User: The target is Ribosomal protein eL8/eL30/eS12/Gadd45 domain-containing protein.

Target sequence: MVSARKPKKVHESINNRLALVMKSGKYTLGYQTVLKSLRGGKAKLVIISNNCPPLRKSEIEYYAMLSKTGVHHYSGNNVDLGTACGKYFRVCCLSITDPGDSDIIRSMPSE

Starting nanobody, numbered sequentially along the chain: QVQLVESGGGLVQAGGSLRLSCAASGRTFSVKTYGWYRQAPGKQRELVAAINSDDGTIYGDFVKGRFTISRGNAKNTVYLQMNSLSVEDTAVYYCAAGPQYTNLLLLRFEEAYHYWGQGTQVTVSS

Predicted complex (target, then binder):
């Protein structure tokens, strides 16, 4: 077993919880829809990749602060986050509007 | 779901020092940013210091290098070291906590903090 896969293990519990959101919950992917969900008061949690452009990240943080929405800074990049969402495209940020069966909002992994 | 308990307040003579502690308990996994606020009688609550999970810090202008916010070795604990205290520092000091913000300017807004302690009294006598 190569040790390169061990750094990815730190995201294992959030990735599983996120996958359950994708199967059973409601969400939006991408910068514009994340902002819309925050302004509309529908976002319950926002997740931001580690390579989200700094200006976009600051704006998301600002709107999340105003709406009292939790923000999780994902330790992986937008490729890793896209994969965690079960997508074939990069995801720089996402908003969970309904966690479904997932406990991701109640029980976020520590980093 | 998160409780913040401040300790270390009390009476101190001007020129003296105090160290305030704040311990977070409960569902603390999303608690990443801590702030210290204070409110003197008849005044608005104001930021004293804040720290995020990357150890970025900000201070209120009145601090002028006298106070230092830091994280404790124990998880979910922060301190405020207050030196060179004056009568004007007499106030109730509140611990506040919220999610991670990488933009430190946001730590100045009370809206950044989702949980607040009950406060600890600091009284500085001349």
């Amino acid at each position: 077993m190569v040790s390169a896969r061990k750094p990815k293990k730190v995201h294992e519990s959030i990735n599983n919880r996120l996958a359950l959101v994708m199967k059973s919950g409601k969400y939006t992917l991408g910068y514009q829809t994340v902002l819309k969900s925050l302004r509309g008061g529908k976002a319950k949690l926002v997740i931001i990749s580690n390579n989200c452009p700094p200006l976009r990240k600051s704006e998301i943080e600002y709107y999340a602060m105003l709406s009292k929405t939790g923000v999780h800074h994902y330790s992986g990049n937008n490729v890793d986050l896209g994969t965690a969402c079960g997508k074939y495209f990069r995801v720089c940020c996402l908003s969970i509007t309904d966690p479904g069966d997932s406990d991701i909002i109640r029980s976020m992994p520590s980093e | 779901q998160v409780q913040l308990v401040e300790s270390g307040g009390g009476l101190v003579q001007a020129g003296g020092s105090l160290r305030l502690s704040c311990a977070a308990s409960g569902r603390t996994f999303s608690v990443k940013t801590y702030g210290w606020y204070r409110q003197a009688p008849g005044k608005q609550r104001e930021l004293v210091a804040a720290i995020n999970s990357d150890d970025g810090t900000i201070y209120g202008d009145f601090v002028k290098g006298r106070f230092t916010i830091s994280r404790g070795n124990a998880k979910n604990t922060v301190y405020l070291q207050m030196n060179s205290l004056s009568v004007e520092d007499t106030a109730v000091y509140y611990c506040a906590a919220g999610p991670q913000y990488t933009n430190l300017l946001l730590l100045r807004f009370e809206e950044a903090y989702h949980y607040w302690g009950q406060g600890t009294q600091v009284t500085v006598s001349s």

Expert: Every structure and effect here is a computed prediction, unconfirmed by experiment.

User: What do the binder replacements Y101V, F109S and E111D do as a first step?

Expert: The original residues, all in CDR3, lie against target M65, while Y101 also touches target E61 and the E111 backbone hydrogen-bonds to target K68. Predicted affinity falls sharply. No reliable pose emerges, perhaps because smaller side chains leave M65 uncovered. The starting design remains the incumbent, the best so far, on which the next step builds.

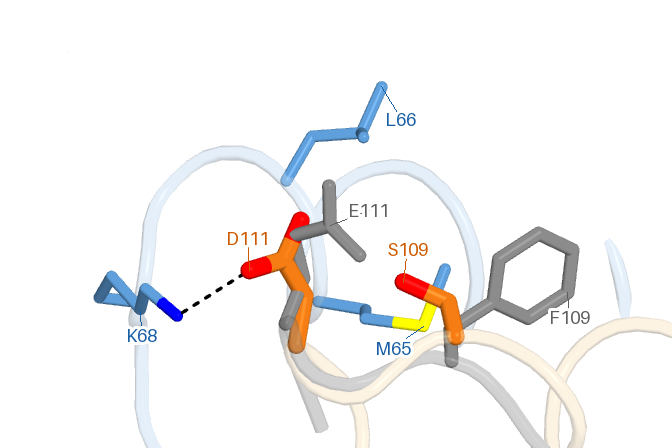
E111D and F109S near target M65, L66 and K68, with old side chains gray, new ones orange and target residues blue. Dashes in these pictures mark polar contacts in a single prediction; the text follows the consensus of the predictions, so the two can differ.

User: What about F109V, E110D and A112L?

Expert: F109 and A112 touch target M65, and E110 grazes target K68. The variant is a far poorer predicted binder. Its placement is uncertain, possibly because the fit around M65 is disturbed.

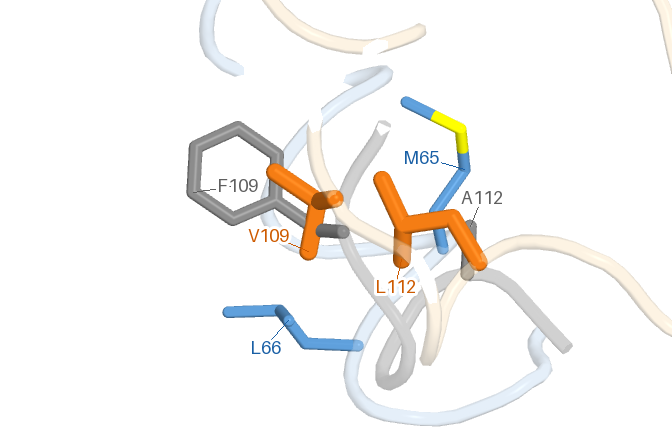
A112L and F109V near target M65 and L66.

User: And H114Y?

Expert: H114, in CDR3, rests against target K68. Predicted affinity is essentially unchanged, so the incumbent stays. Tyrosine touches target K68 and T69 and hydrogen-bonds to the target backbone at A64 and T69, without evident benefit.

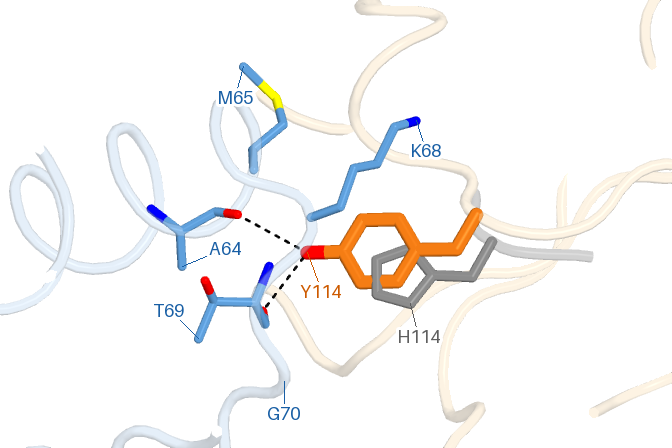
H114Y near target A64, K68 and T69.

User: What does T102Q do?

Expert: T102, in CDR3, touches target H73 and hydrogen-bonds to target E61 through both side chain and backbone. The replacement is predicted to improve binding and joins the incumbent. Glutamine keeps the backbone bond and H73 contact, while its side chain bonds to target K57 instead. Its longer reach probably suits this polar patch.

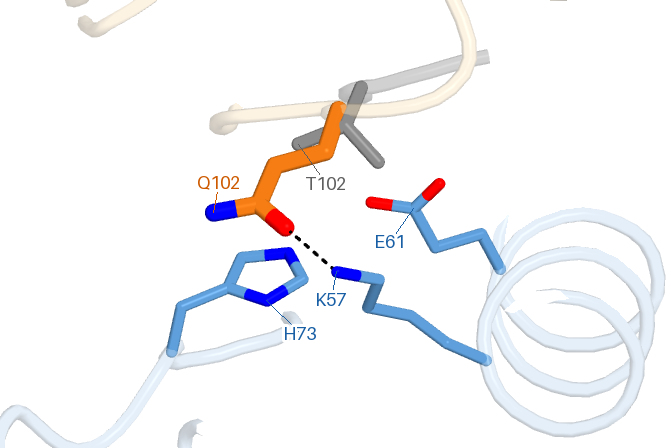
T102Q near target K57, E61 and H73.

User: How does Y113F fare?

Expert: The backbone of Y113, in CDR3, hydrogen-bonds to target K68. The predicted effect is negative. Phenylalanine makes no lasting contact, and binder F29 and Q100 lose touch with target M108 and H73, respectively. The hydroxyl may help hold the loop in shape.

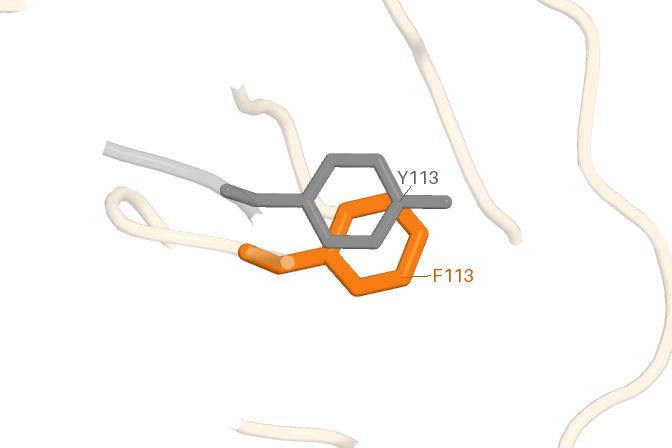
Y113F, with no target residue close enough to draw.

User: What about F29S, in CDR1?

Expert: F29 lies across target loop residues R106, S107 and M108. Predicted affinity falls. Serine has no stable contact and is probably too small to cover this surface.

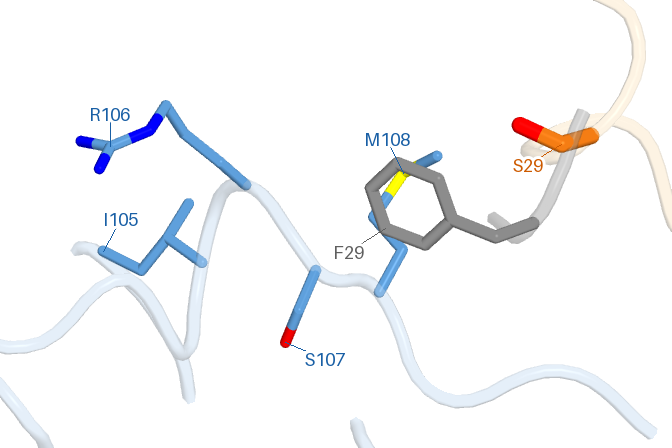
F29S near target R106, S107 and M108.

User: And Y101F?

Expert: Y101 leans on target helix residues E61 and M65. The predicted effect is neutral, and the replacement is not kept. Phenylalanine preserves those contacts, suggesting that the ring supplies them, although binder Q100 loses touch with target H73.

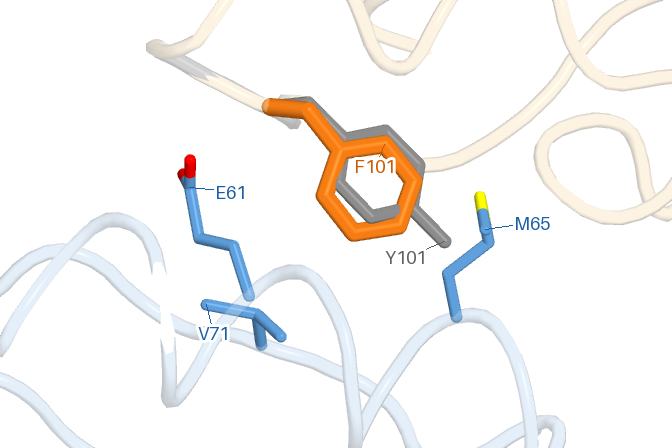
Y101F near target E61, M65 and V71.

User: What happens with R27Q, Q100F and Q102D?

Expert: R27, in CDR1, bonds to the backbone of target R106 despite their like charges. Q100 and Q102 touch target H73, and Q102 bonds to target K57 and E61. This step is predicted to impair binding severely. Q27 disengages and F100 only brushes the target. D102 forms a salt bridge with K57 but sits near the negative E61, so repulsion may contribute.

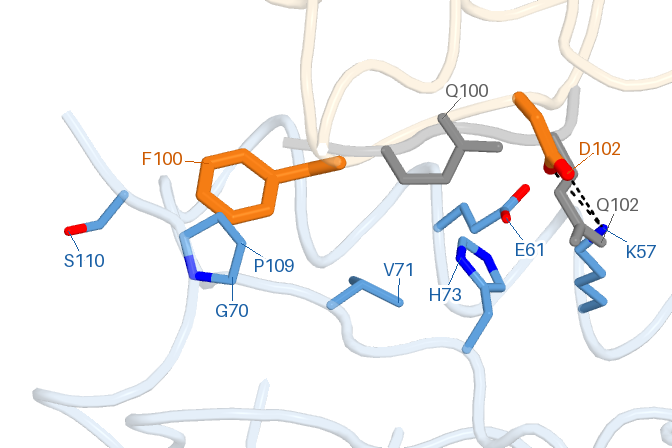
Q102D and Q100F near target K57, E61, V71 and H73.

User: And Q100P, Y101F and H114Y together?

Expert: Q100 touches target H73, Y101 target E61 and M65, and H114 target K68. Predicted affinity rises sharply, and all three enter the incumbent. P100 and neighboring P99 settle against target V71, and the P100 backbone bonds to H73. F101 keeps its contacts, while Y114 again bonds to target A64 and T69. Proline may stiffen the loop against the target strand, but it is not tested alone, so the gain belongs to the combination.

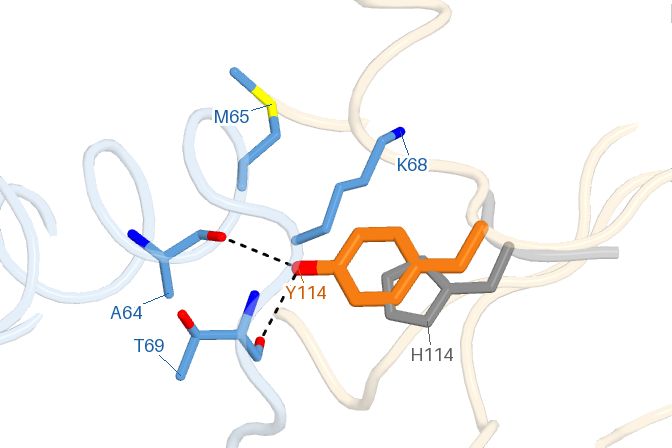
H114Y near target A64, M65, K68 and T69.

User: What do Q102H, E110A and Y114A do?

Expert: Q102 engages target K57, E61 and H73, E110 skims target K68, and Y114 meets target A64, K68 and T69. The variant is a poorer predicted binder. H102 keeps glutamine's partners, but neither alanine holds a contact. Binder P99 leaves target V71, and binder E111 loses its bond to K68. Losing the tyrosine is a plausible contributor.

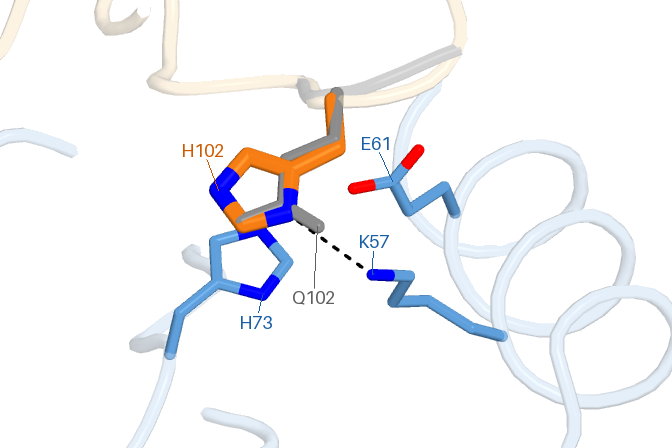
Q102H near target K57, E61 and H73.

User: What about going back with F101Y?

Expert: F101 sits against target E61 and M65. The predicted effect is strongly negative. Tyrosine touches the same residues, so contacts do not explain it. Since the two rings were interchangeable earlier, the loop carrying P100 and Y114 may have less room for a hydroxyl.

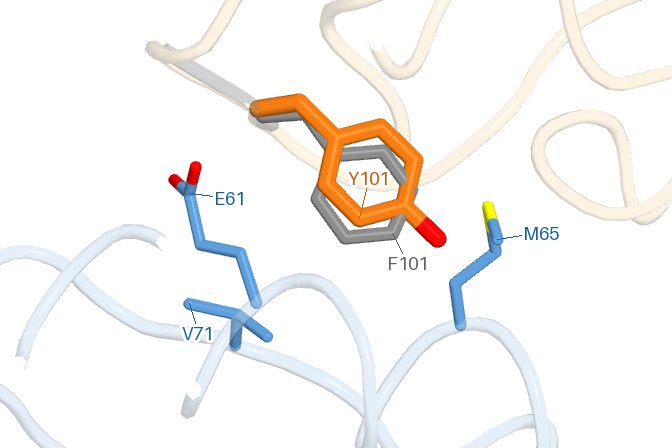
F101Y near target E61, M65 and V71.

User: And Y114S?

Expert: Y114 bonds to the target backbone at A64 and T69 and lies along target K68 and T69. Predicted affinity falls. Serine keeps none of this, and binder P99 and P100 part from target V71, suggesting that the large ring also braces the loop.

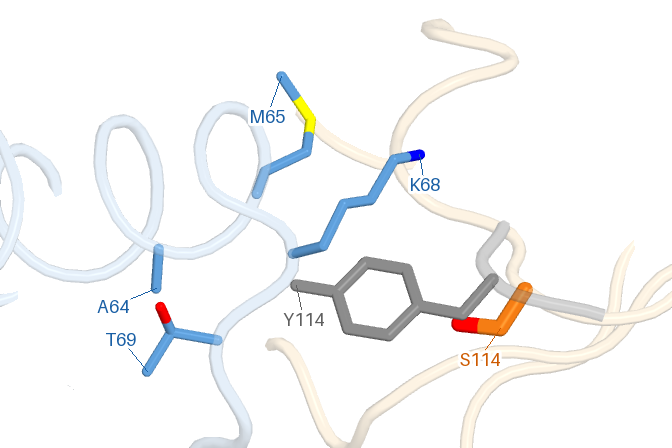
Y114S near target A64, K68 and T69.

User: How do F29S, Q102S and Y114H fare?

Expert: F29 covers target R106 to M108, Q102 spans target K57, E61 and H73, and Y114 meets target A64, K68 and T69. This is a much poorer predicted binder. S29 bonds to the M108 backbone, S102 retains only its backbone bond to E61, and H114 touches only K68. Binder P100 also stops resting on H73. The shorter side chains probably give up too much surface together.

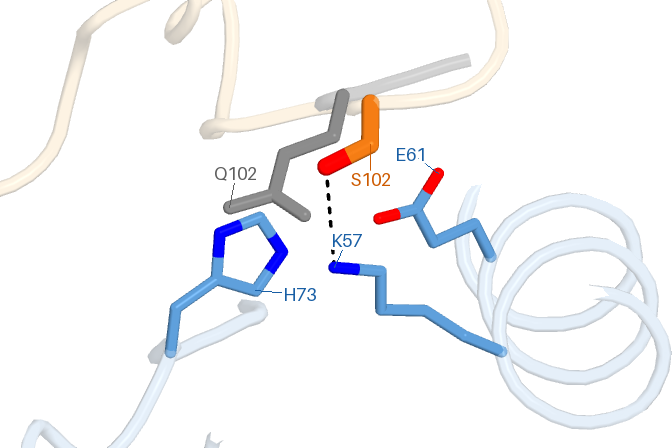
Q102S near target K57, E61 and H73.

User: What does L106R do?

Expert: Binder L106, in CDR3, nestles against target helix residues E61, Y62 and M65. The replacement is predicted to impair binding greatly. No dependable pose results. A long, charged side chain probably fits badly where leucine supplies compact nonpolar contact, even with E61 nearby.

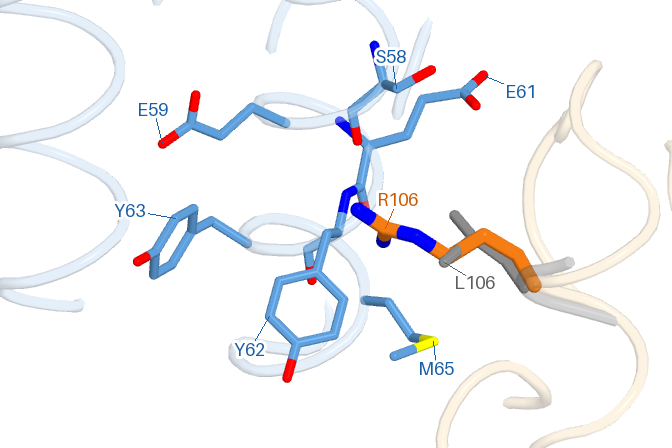
L106R laid onto the earlier design's pose, near target E61, Y62 and M65.

User: And F29R?

Expert: F29 covers target R106, S107 and M108. Predicted affinity holds about level, and the incumbent stays. Arginine lies against target M108 and S110, so its long chain may supply surface that serine cannot.

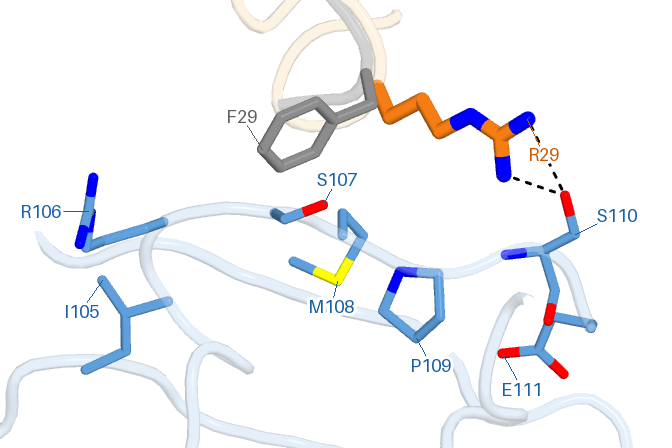
F29R near target R106, S107, M108 and S110.

User: What about D55G, in CDR2?

Expert: D55 has no regular contact with the target. The predicted effect is neutral, and the replacement is not adopted. Glycine makes no contact either, as expected for a position outside the interface.

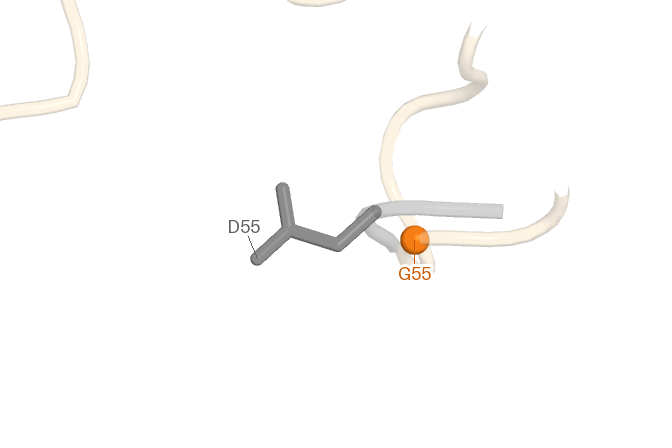
D55G, with no target residue close enough to draw.

User: And K32G, in CDR1?

Expert: K32 has no regular contact with the target either. The variant is a better predicted binder and becomes the incumbent. Glycine adds no contact, and binder P100 no longer rests on target H73, so contacts do not explain the gain. A change in CDR1 shape is one possibility.

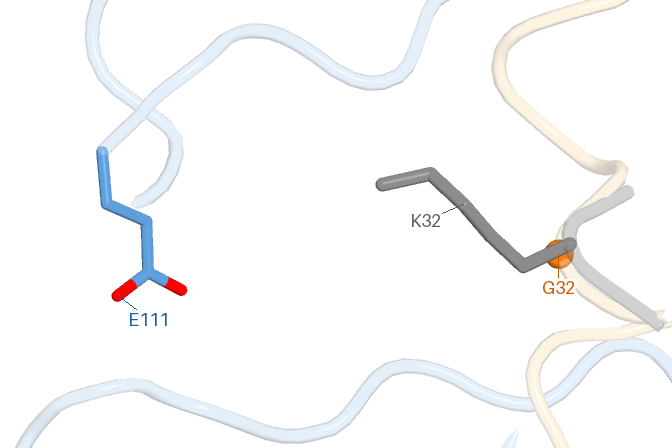
K32G near target E111.

User: What does A112L do alone?

Expert: A112, in CDR3, touches target M65. Predicted affinity falls steeply. The binder cannot be placed reliably, suggesting that leucine overfills a space suited to alanine's methyl group.

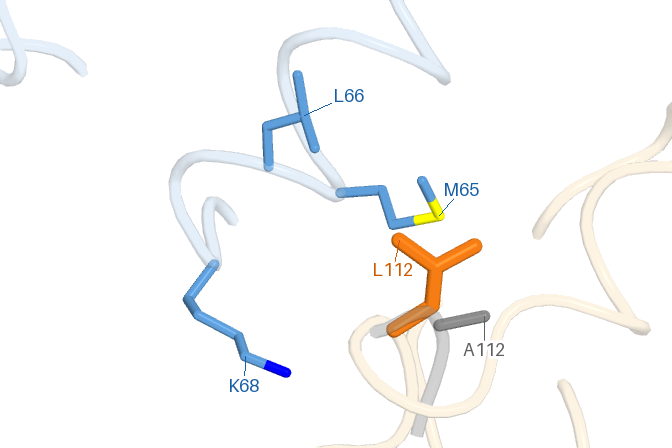
A112L laid onto the earlier design's pose, near target M65, L66 and K68.

User: Which design is best overall?

Expert: The incumbent with K32G, Q100P, Y101F, T102Q and H114Y is a far better predicted binder than the start, with a confidently modelled interface.

Final sequence: QVQLVESGGGLVQAGGSLRLSCAASGRTFSVGTYGWYRQAPGKQRELVAAINSDDGTIYGDFVKGRFTISRGNAKNTVYLQMNSLSVEDTAVYYCAAGPPFQNLLLLRFEEAYYYWGQGTQVTVSS

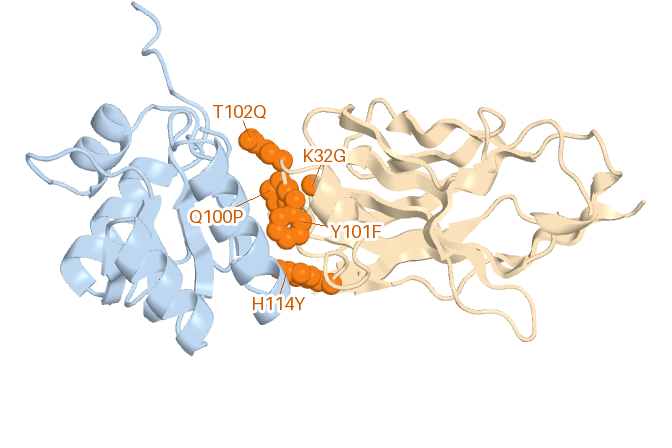
The final complex, with the target pale blue, the binder pale orange and side chains that differ from the start as orange spheres.

User: What does this target want from a binder?

Expert: The predictions favor a CDR3 that surrounds target M65 with closely fitting nonpolar side chains: phenylalanine at 101, leucine at 106 and a small alanine at 112. Binder F109 and E111 complete that patch, though neither is tested alone.

Around it, they favor P100 against the target strand at V71 and H73, in combination with F101 and a Y114 that reaches the target backbone at A64 and T69. Binder position 102 suits a long, neutral polar side chain that reaches target K57. In CDR1, they favor a large side chain at 29 and, for unclear reasons, glycine at 32.

They disfavor arginine at binder position 106, bulk at 112, serine at 29 or 114, removing the Y113 hydroxyl, and restoring the hydroxyl at 101 once P100 and Y114 are present.